The target is spermine/spermidine acetyltransferase, an enzyme that transfers acetyl groups onto polyamines.

Its sequence is: MVLSSAIVTLQEITKENLDNILDLKVTSEQENFVASNAVSIAQAHFYPEVAWFRAIYVDEVPVGFVMLVDDQVNSSYYLWRFMIDARFQKHGFGQRTLKLVLKYAKTRPGAKELLTSCVTGDGSPGKFYEKMGFTDTGDMDEDGEMIMQYKF

The starting design is a helical minibinder of 92 residues: SEKERVHNEIMAIVGPILAVYFPISNPVEELYKNDPSYKDLHDEFMNLLVRFLKIVFAVLDPEDYSVEELKEFKKELKELLKKFKEIQKKLQ

Predicted structure:
Amino acid sequence: MVLSSAIVTLQEITKENLDNILDLKVTSEQENFVASNAVSIAQAHFYPEVAWFRAIYVDEVPVGFVMLVDDQVNSSYYLWRFMIDARFQKHGFGQRTLKLVLKYAKTRPGAKELLTSCVTGDGSPGKFYEKMGFTDTGDMDEDGEMIMQYKF
Amino acid sequence: SEKERVHNEIMAIVGPILAVYFPISNPVEELYKNDPSYKDLHDEFMNLLVRFLKIVFAVLDPEDYSVEELKEFKKELKELLKKFKEIQKKLQ
């Protein structure tokens, strides 16, 4: 069990740690809501100008993956992918990671908000985002997911 | 330099692989979700994607490799492209 004093960091994905990140998995119940890290990283290569992604570490242990749309030209910032491996969930690492992400996004050119979308229903991260200060915009994306907003 | 030329040739294969990969990724996932007998196809597809990503990340630092090693990455990418196209045909 990792202690609450452990340090959460966001690290570059490199050829040295790639295997460890590709092996991280959510619960089987969550698989319908979360793309695999391999799929997410492949998708990022279609959008090299705006895709920003990092491994989530707790001390020296990789525990998750996060990806943003980091569009400086249009000042558009979006939490695109976010997962914590099932073995490390419910330790507050998601919350601590999102605080780091919000801090980063706030520094970006013209940043006024960070958006995200999530499915509704059982297993949805909507309550987690509300606890973190996101609010429901009332809009849906193309896939029927609700769009949530954190205002800076 | 020869490394620079081989690296450019490698990157010229990456785009075509992504172009074949992208339209088949969701269909392969849906087949497996709806019918577990597609496990072998799904596992093959994911294996190809992982092999592809490992090469992509390796060649971000082409100076870490010899020209011969870069040429081996190029051969592997050509084989991956062929295998992704074979899966694409199976889905048509």

The site on the target is mostly helical. Leu18, Leu22, Ala38, Val39, Ile41, Ala42 and Phe46 offer nonpolar surface, as do Ile13 in a loop and Phe53 in a strand. Among them lie the more polar Thr14, Asn32, Ser36, Gln43, His45 and Tyr47, and the charged Lys15 and Asp19.

All structures and binding effects described here are computed, not measured. Each candidate changes the working design, which is the best binder so far and is initially the starting sequence.

The first candidate, Leu49→Trp + Leu53→Ile, comes out far behind in the prediction. Both leucines sit on the binder's second helix, where Leu49 rests against target Ala38 and Val39, and Leu53 against target Ala38, Ile41 and Ala42. The candidate cannot be placed reliably on the target, so its new contacts are unknown. Tryptophan may be too bulky, or the β-branched isoleucine may fit poorly, but the two effects cannot be separated.

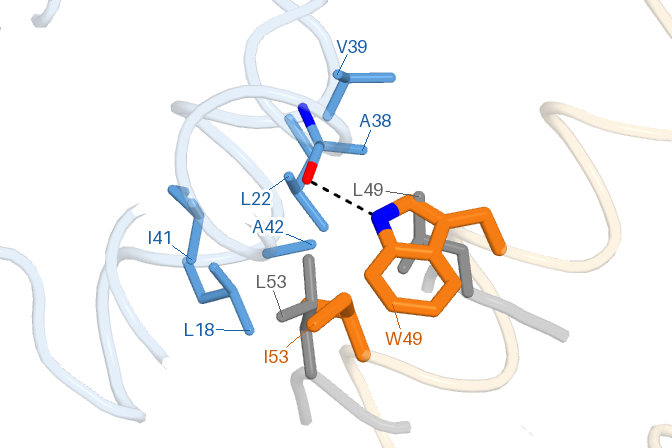
Leu49→Trp + Leu53→Ile is shown near target Ala38, Val39, Ile41 and Ala42, with old side chains in gray, new ones in orange and target residues in blue. Dashes in these pictures mark polar contacts in a single prediction; a bond that most other predictions lack is treated as absent in the text.

Asp64→Gln also falls far behind the working design. Asp64, in a binder loop, forms a salt bridge with target Lys15, and with glutamine there the prediction finds no dependable complex. Glutamine can make hydrogen bonds but is neutral, which suggests that the negative charge matters here.

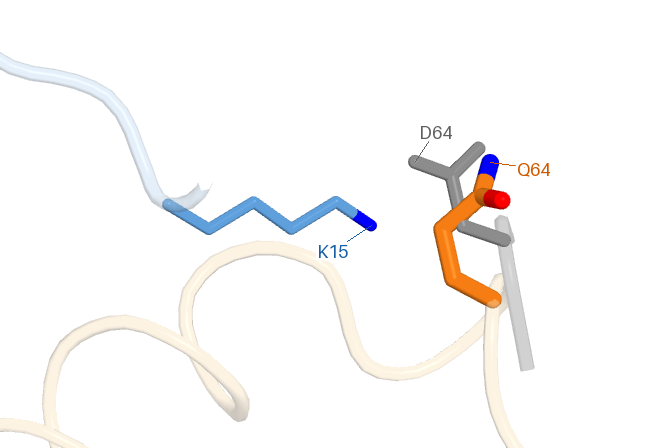
Asp64→Gln is shown beside target Lys15.

With Leu49→Pro + Ala58→Gly, the design comes out far behind. On the binder's second helix, Leu49 covers target Ala38 and Val39, while Ala58 only grazes target Lys15. No trustworthy binding arrangement emerges after the changes. Proline lacks the backbone NH that a helix uses for hydrogen bonding, and glycine makes the chain more flexible, so either could weaken this helix.

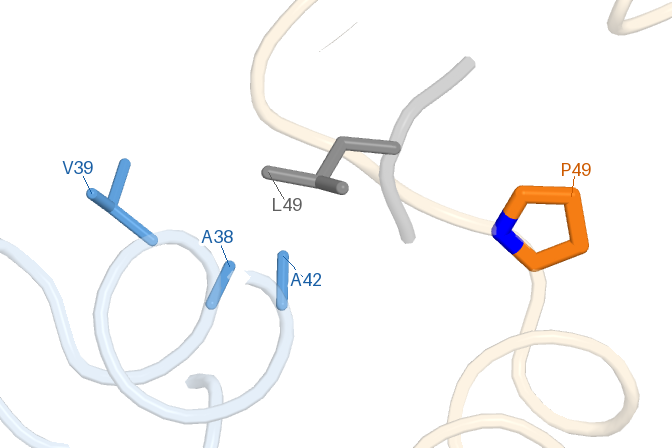
Leu49→Pro is shown near target Ala38, Val39 and Ala42, with the candidate laid onto the earlier design's pose.

Tyr21→Leu comes out far ahead in the prediction and becomes the working design. The tyrosine, on the binder's first helix, lies against target Ala42, which the leucine hardly reaches. The gains appear nearby: binder Phe22 now meets target Tyr47, and binder Ser25 and Asn26 hydrogen-bond to target Gln43, although binder Val56 loses contact with target His45. A plausible reading is that the large ring held the first helix away, and that the smaller side chain lets its neighbors settle onto the target.

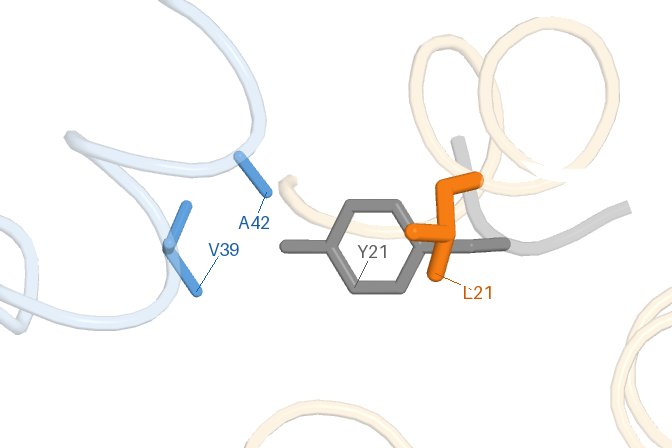
Tyr21→Leu is shown with target Val39 and Ala42.

Leu53→Asp lands far behind this new working design. The leucine covers the nonpolar patch of target Ala38, Ile41 and Ala42, and the aspartate candidate has no reliable placement. Burying a carboxylate there would probably strip it of water without supplying a charged partner.

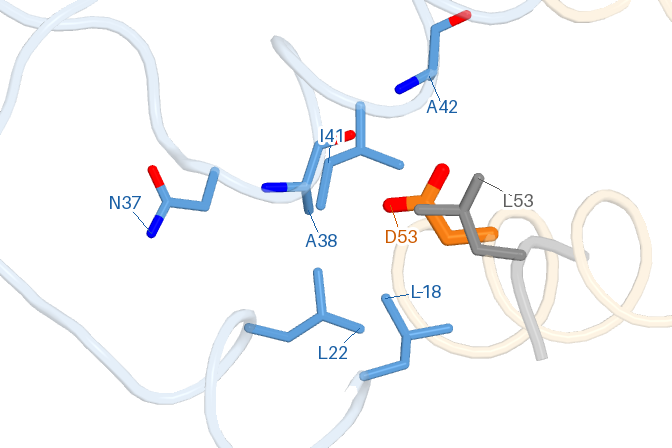
Leu53→Asp is shown among target Leu18, Leu22, Ala38, Ile41 and Ala42.

The opposite charge, Leu53→Lys, likewise comes out far behind. Again no credible complex replaces the one in which leucine meets target Ala38, Ile41 and Ala42. Since both signs of charge fare badly, the patch seems to call for a hydrophobic side chain.

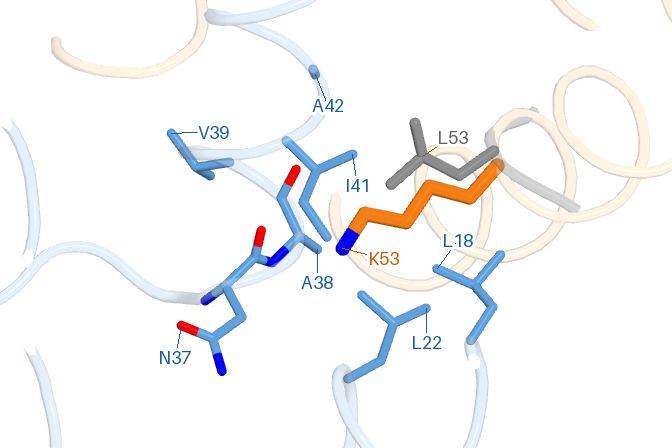
Leu53→Lys is shown near target Leu22, Ala38, Ile41 and Ala42, with the candidate superimposed on the earlier design's pose.

One position along, Lys54→Ala puts the design far behind in the prediction. Lys54 reaches from the binder's second helix to form a salt bridge with target Asp19. With alanine, the binder's position on the target is uncertain. Alanine suits a helix well, so the missing charge pair is a likelier cause than a damaged fold.

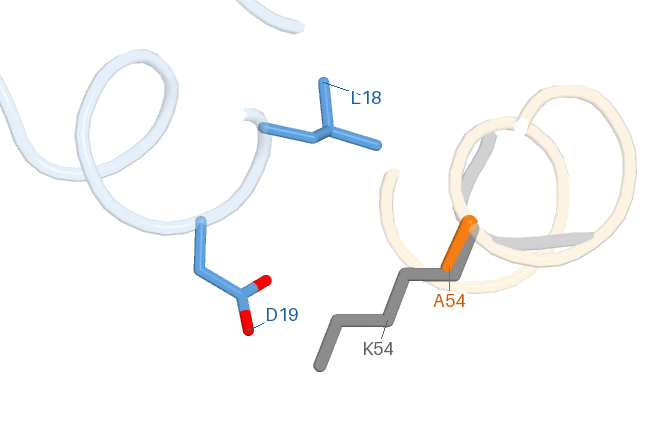
Lys54→Ala is shown beside target Leu18 and Asp19, with the candidate laid onto the earlier design's pose.

Val14→Lys + Phe22→Tyr comes out ahead, and both changes are carried forward. Both lie on the binder's first helix. Position 14 makes no lasting contact with the target before or after, and the ring at position 22 lies against target Gln43, Phe46 and Tyr47 in either form. The contacts therefore do not explain the gain, and neither change can take the credit alone.

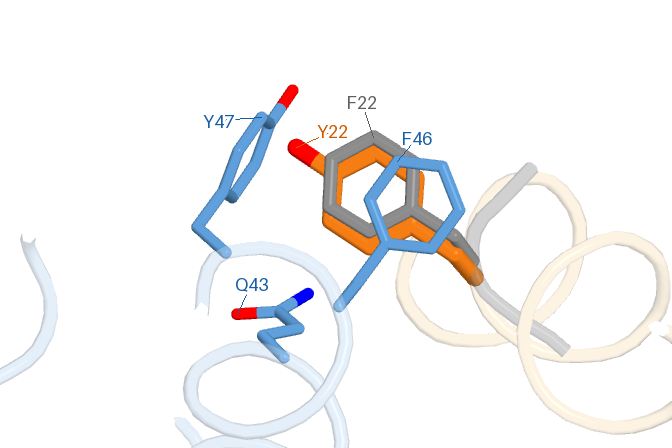
Phe22→Tyr is shown with target Gln43, Phe46 and Tyr47.

The prediction places Tyr22→Pro + Lys71→Glu far behind. Proline gives up the tyrosine's contacts with target Gln43, Phe46 and Tyr47. Further along the binder, Ser25 and Asn26 lose their hydrogen bonds to target Gln43, and Glu29 leaves target Val39. This pattern would fit a first helix distorted by proline. Position 71, on the binder's third helix, has no steady target contact in either form, but its charge reversal may also contribute.

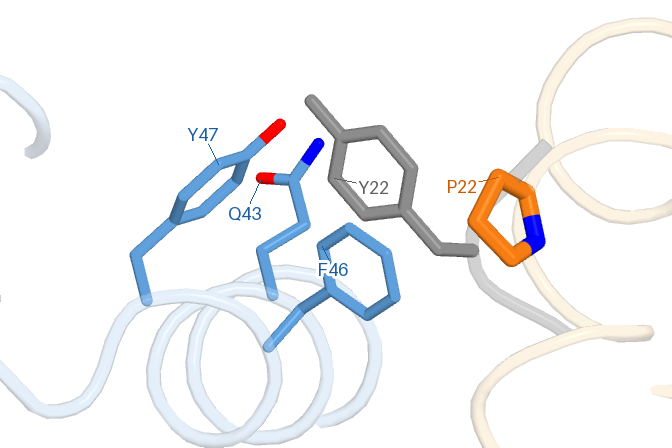
Tyr22→Pro is shown beside target Gln43, Phe46 and Tyr47.

Leu21→Asp + Tyr22→Ser also finishes far behind. The leucine's light touch on target Ala42 disappears, as does the tyrosine's packing against target Gln43, Phe46 and Tyr47, and neither replacement holds a contact of its own. Binder Ser25 and Asn26 again lose their bonds to target Gln43. Short polar side chains probably cannot cover this surface, and both are poor helix formers, though the share of each change is unknown.

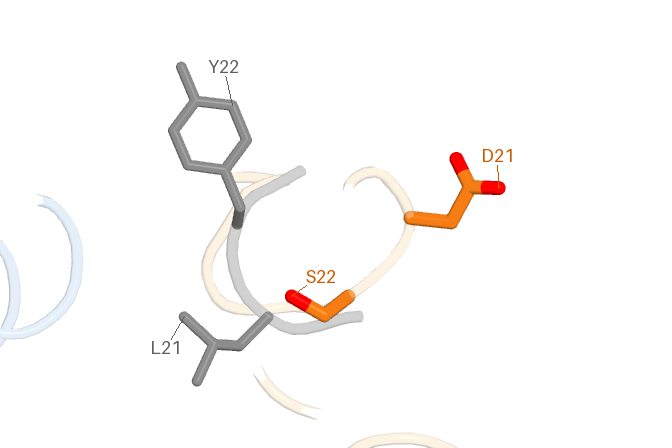
Leu21→Asp + Tyr22→Ser is shown with the old binder laid onto the new pose and no target residue close enough to draw.

Tyr22→Arg comes out about level with the working design, which keeps its tyrosine. Arginine no longer packs against target Gln43, but it still lies along target Phe46 and Tyr47 and hydrogen-bonds to the latter. Binder Leu21 gains contact with target Phe46, while binder Ser25 and Tyr65 lose their hydrogen bonds to target Gln43 and Lys15, respectively. Arginine's long chain and flat guanidinium group can apparently stand in for a ring against these aromatic residues.

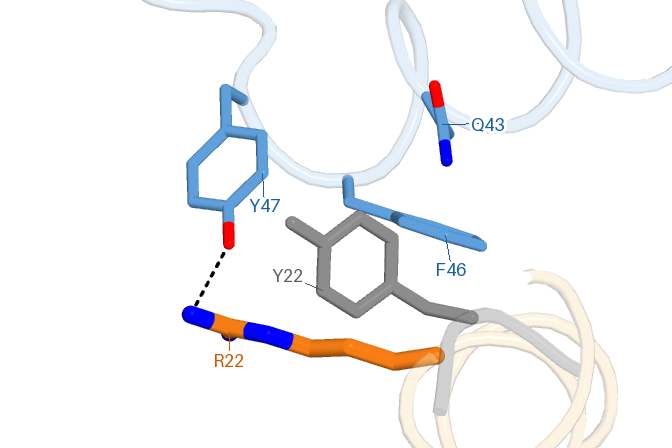
Tyr22→Arg is shown with target Gln43, Phe46 and Tyr47.

With Lys54→Tyr, the design drops far behind in the prediction. The salt bridge to target Asp19 is gone, and the tyrosine merely brushes target Leu18. Binder Leu53 picks up target Leu22, but binder Ser25 and Asn26 lose their bonds to target Gln43, and binder Glu29 parts from target Val39. Together with the alanine result, this suggests that the charge pair helps to position the whole binder, including the neighboring helix.

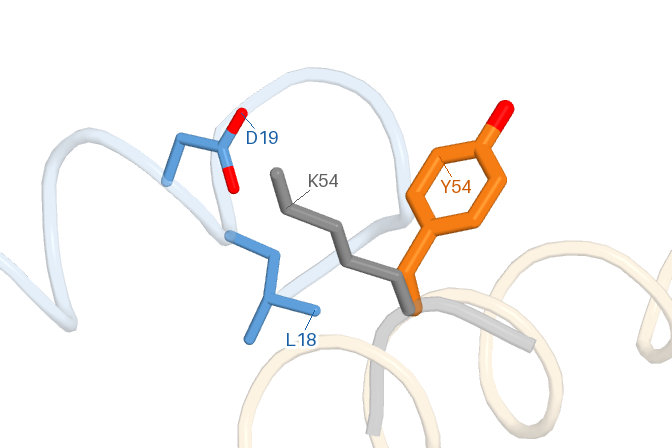
Lys54→Tyr is shown beside target Leu18 and Asp19.

Ser25→Ile comes out ahead and joins the working design. The serine, on the binder's first helix, touches target Val39 and hydrogen-bonds to target Gln43. Isoleucine gives up that bond and packs across target Val39, Gln43 and Phe46. Binder Leu21 also reaches target Phe46, and binder Asp61 forms a salt bridge with target Lys15. In exchange, binder Tyr22 leaves target Gln43, and binder Tyr65 loses its hydrogen bond to target Lys15. Broader nonpolar coverage seems to be worth more here than the serine's hydrogen bond.

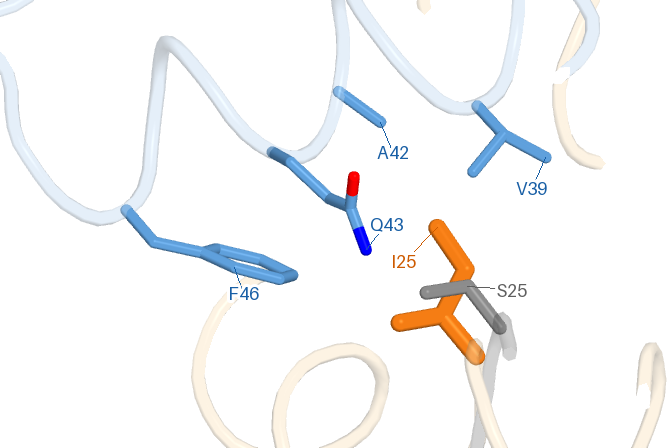
Ser25→Ile is shown among target Val39, Ala42, Gln43 and Phe46.

Leu49→Pro, now made alone, comes out far behind. In the working design the leucine spans target Ala38, Val39 and Ala42, whereas proline keeps only Ala38. Binder Tyr22 regains target Gln43, but binder Leu18, Leu21 and Ile25 all lose target Phe46. Proline is thus harmful even without the glycine that accompanied it earlier, perhaps because a disturbed second helix also shifts the first.

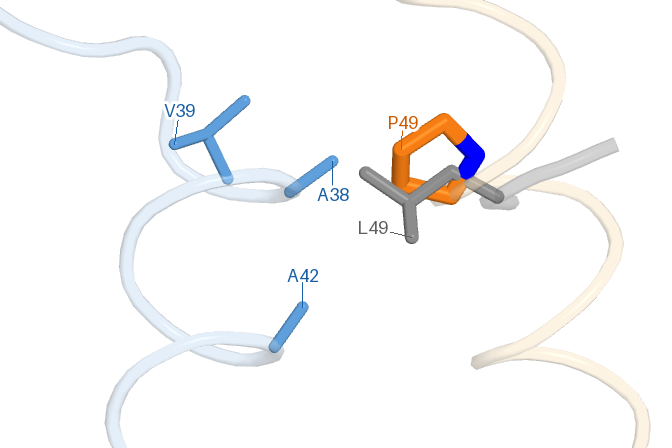
Leu49→Pro is shown with target Ala38, Val39 and Ala42.

Met46→Tyr leaves the prediction essentially unchanged, and the methionine stays. This position on the binder's second helix touches target Val39 as methionine and target Ala38 as tyrosine. One small nonpolar contact appears to be traded for another of similar value.

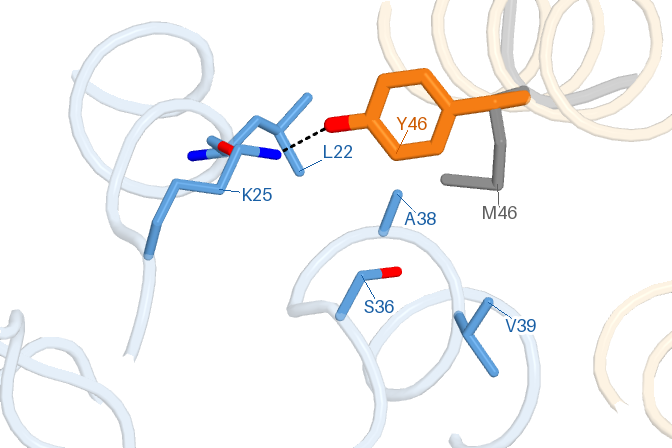
Met46→Tyr is shown near target Leu22, Lys25, Ser36, Ala38 and Val39.

Tyr22→Arg, repeated on the binder that now carries Ile25, again comes out about even and is not kept. Here the tyrosine rests on target Phe46 and hydrogen-bonds to target Tyr47. Arginine does the same and also packs against that target tyrosine, which supports the idea that the two side chains do equivalent work.

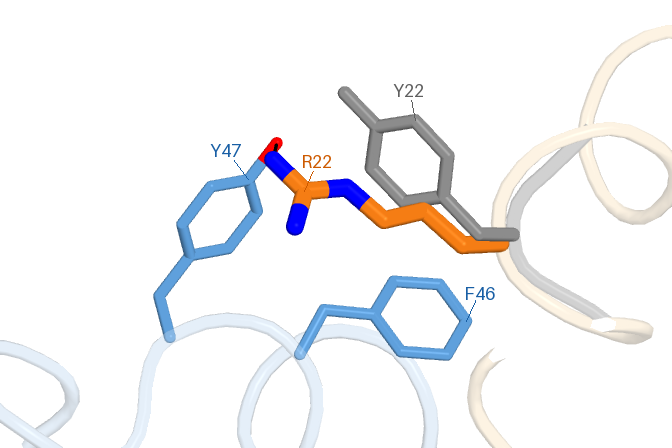
Tyr22→Arg is shown beside target Phe46 and Tyr47.

Phe57→Tyr roughly ties with the working design, so phenylalanine remains. From the binder's second helix, its ring sits among target Ile13, Thr14, Lys15, Leu18, Ile41, His45 and Phe53. Tyrosine keeps all of these except Phe53 and adds a hydrogen bond to target His45. Binder Tyr65 recovers its hydrogen bond to target Lys15, while binder Asp61 loses its salt bridge to that lysine and binder Val56 loses target His45. The gains and losses appear to cancel.

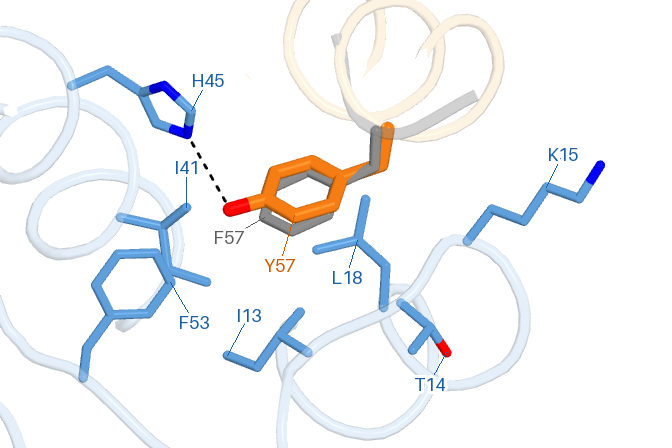
Phe57→Tyr is shown among target Ile13, Thr14, Lys15, Leu18, Ile41, His45 and Phe53.

The best design overall carries Val14→Lys + Tyr21→Leu + Phe22→Tyr + Ser25→Ile. It comes out far ahead of the starting design in the prediction, and its interface is modelled with confidence.

Its sequence is: SEKERVHNEIMAIKGPILAVLYPIINPVEELYKNDPSYKDLHDEFMNLLVRFLKIVFAVLDPEDYSVEELKEFKKELKELLKKFKEIQKKLQ

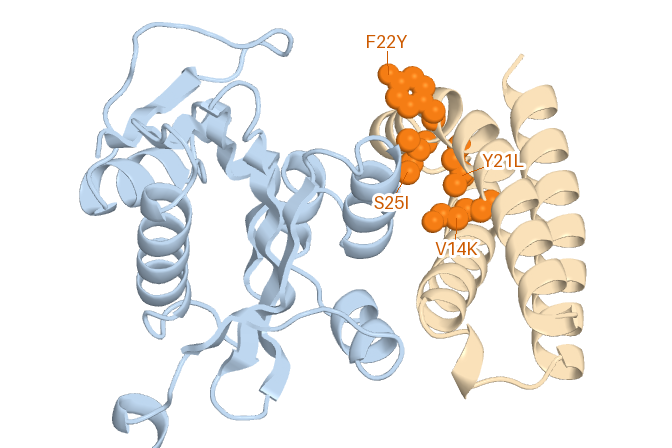
The whole final complex is shown with the target in pale blue, the binder in pale orange and the side chains that differ from the start as orange spheres.

Against this target, the predictions favor a hydrophobic face on two helices, supported by complementary charges. On the binder's second helix, Leu49 and Leu53 cover the patch around target Ala38 and Ala42, and an aromatic ring at position 57, either Phe or Tyr, lies among target Ile13, Leu18, Ile41 and His45. Binder position 46 accepts Met or Tyr. The favored charges are a lysine at binder position 54, facing target Asp19, and an aspartate at binder position 64, facing target Lys15, where binder Asp61 joins it.

On the binder's first helix, Leu18, Leu21, Tyr22 and Ile25 gather around target Phe46, while binder Asn26 hydrogen-bonds to target Gln43. The predictions prefer leucine to the bulkier tyrosine at binder position 21, and isoleucine to serine at 25. At 22 they favor a large side chain with a flat group, such as Tyr or Arg, that can reach target Phe46 and Tyr47.

The clearest things to avoid in the binder are a charge at position 53, loss of the charge at 54 or 64, and proline at 49. The predictions also count against proline at 22, short polar residues at 21 and 22, and Trp49 with Ile53, although these were seen only in paired changes.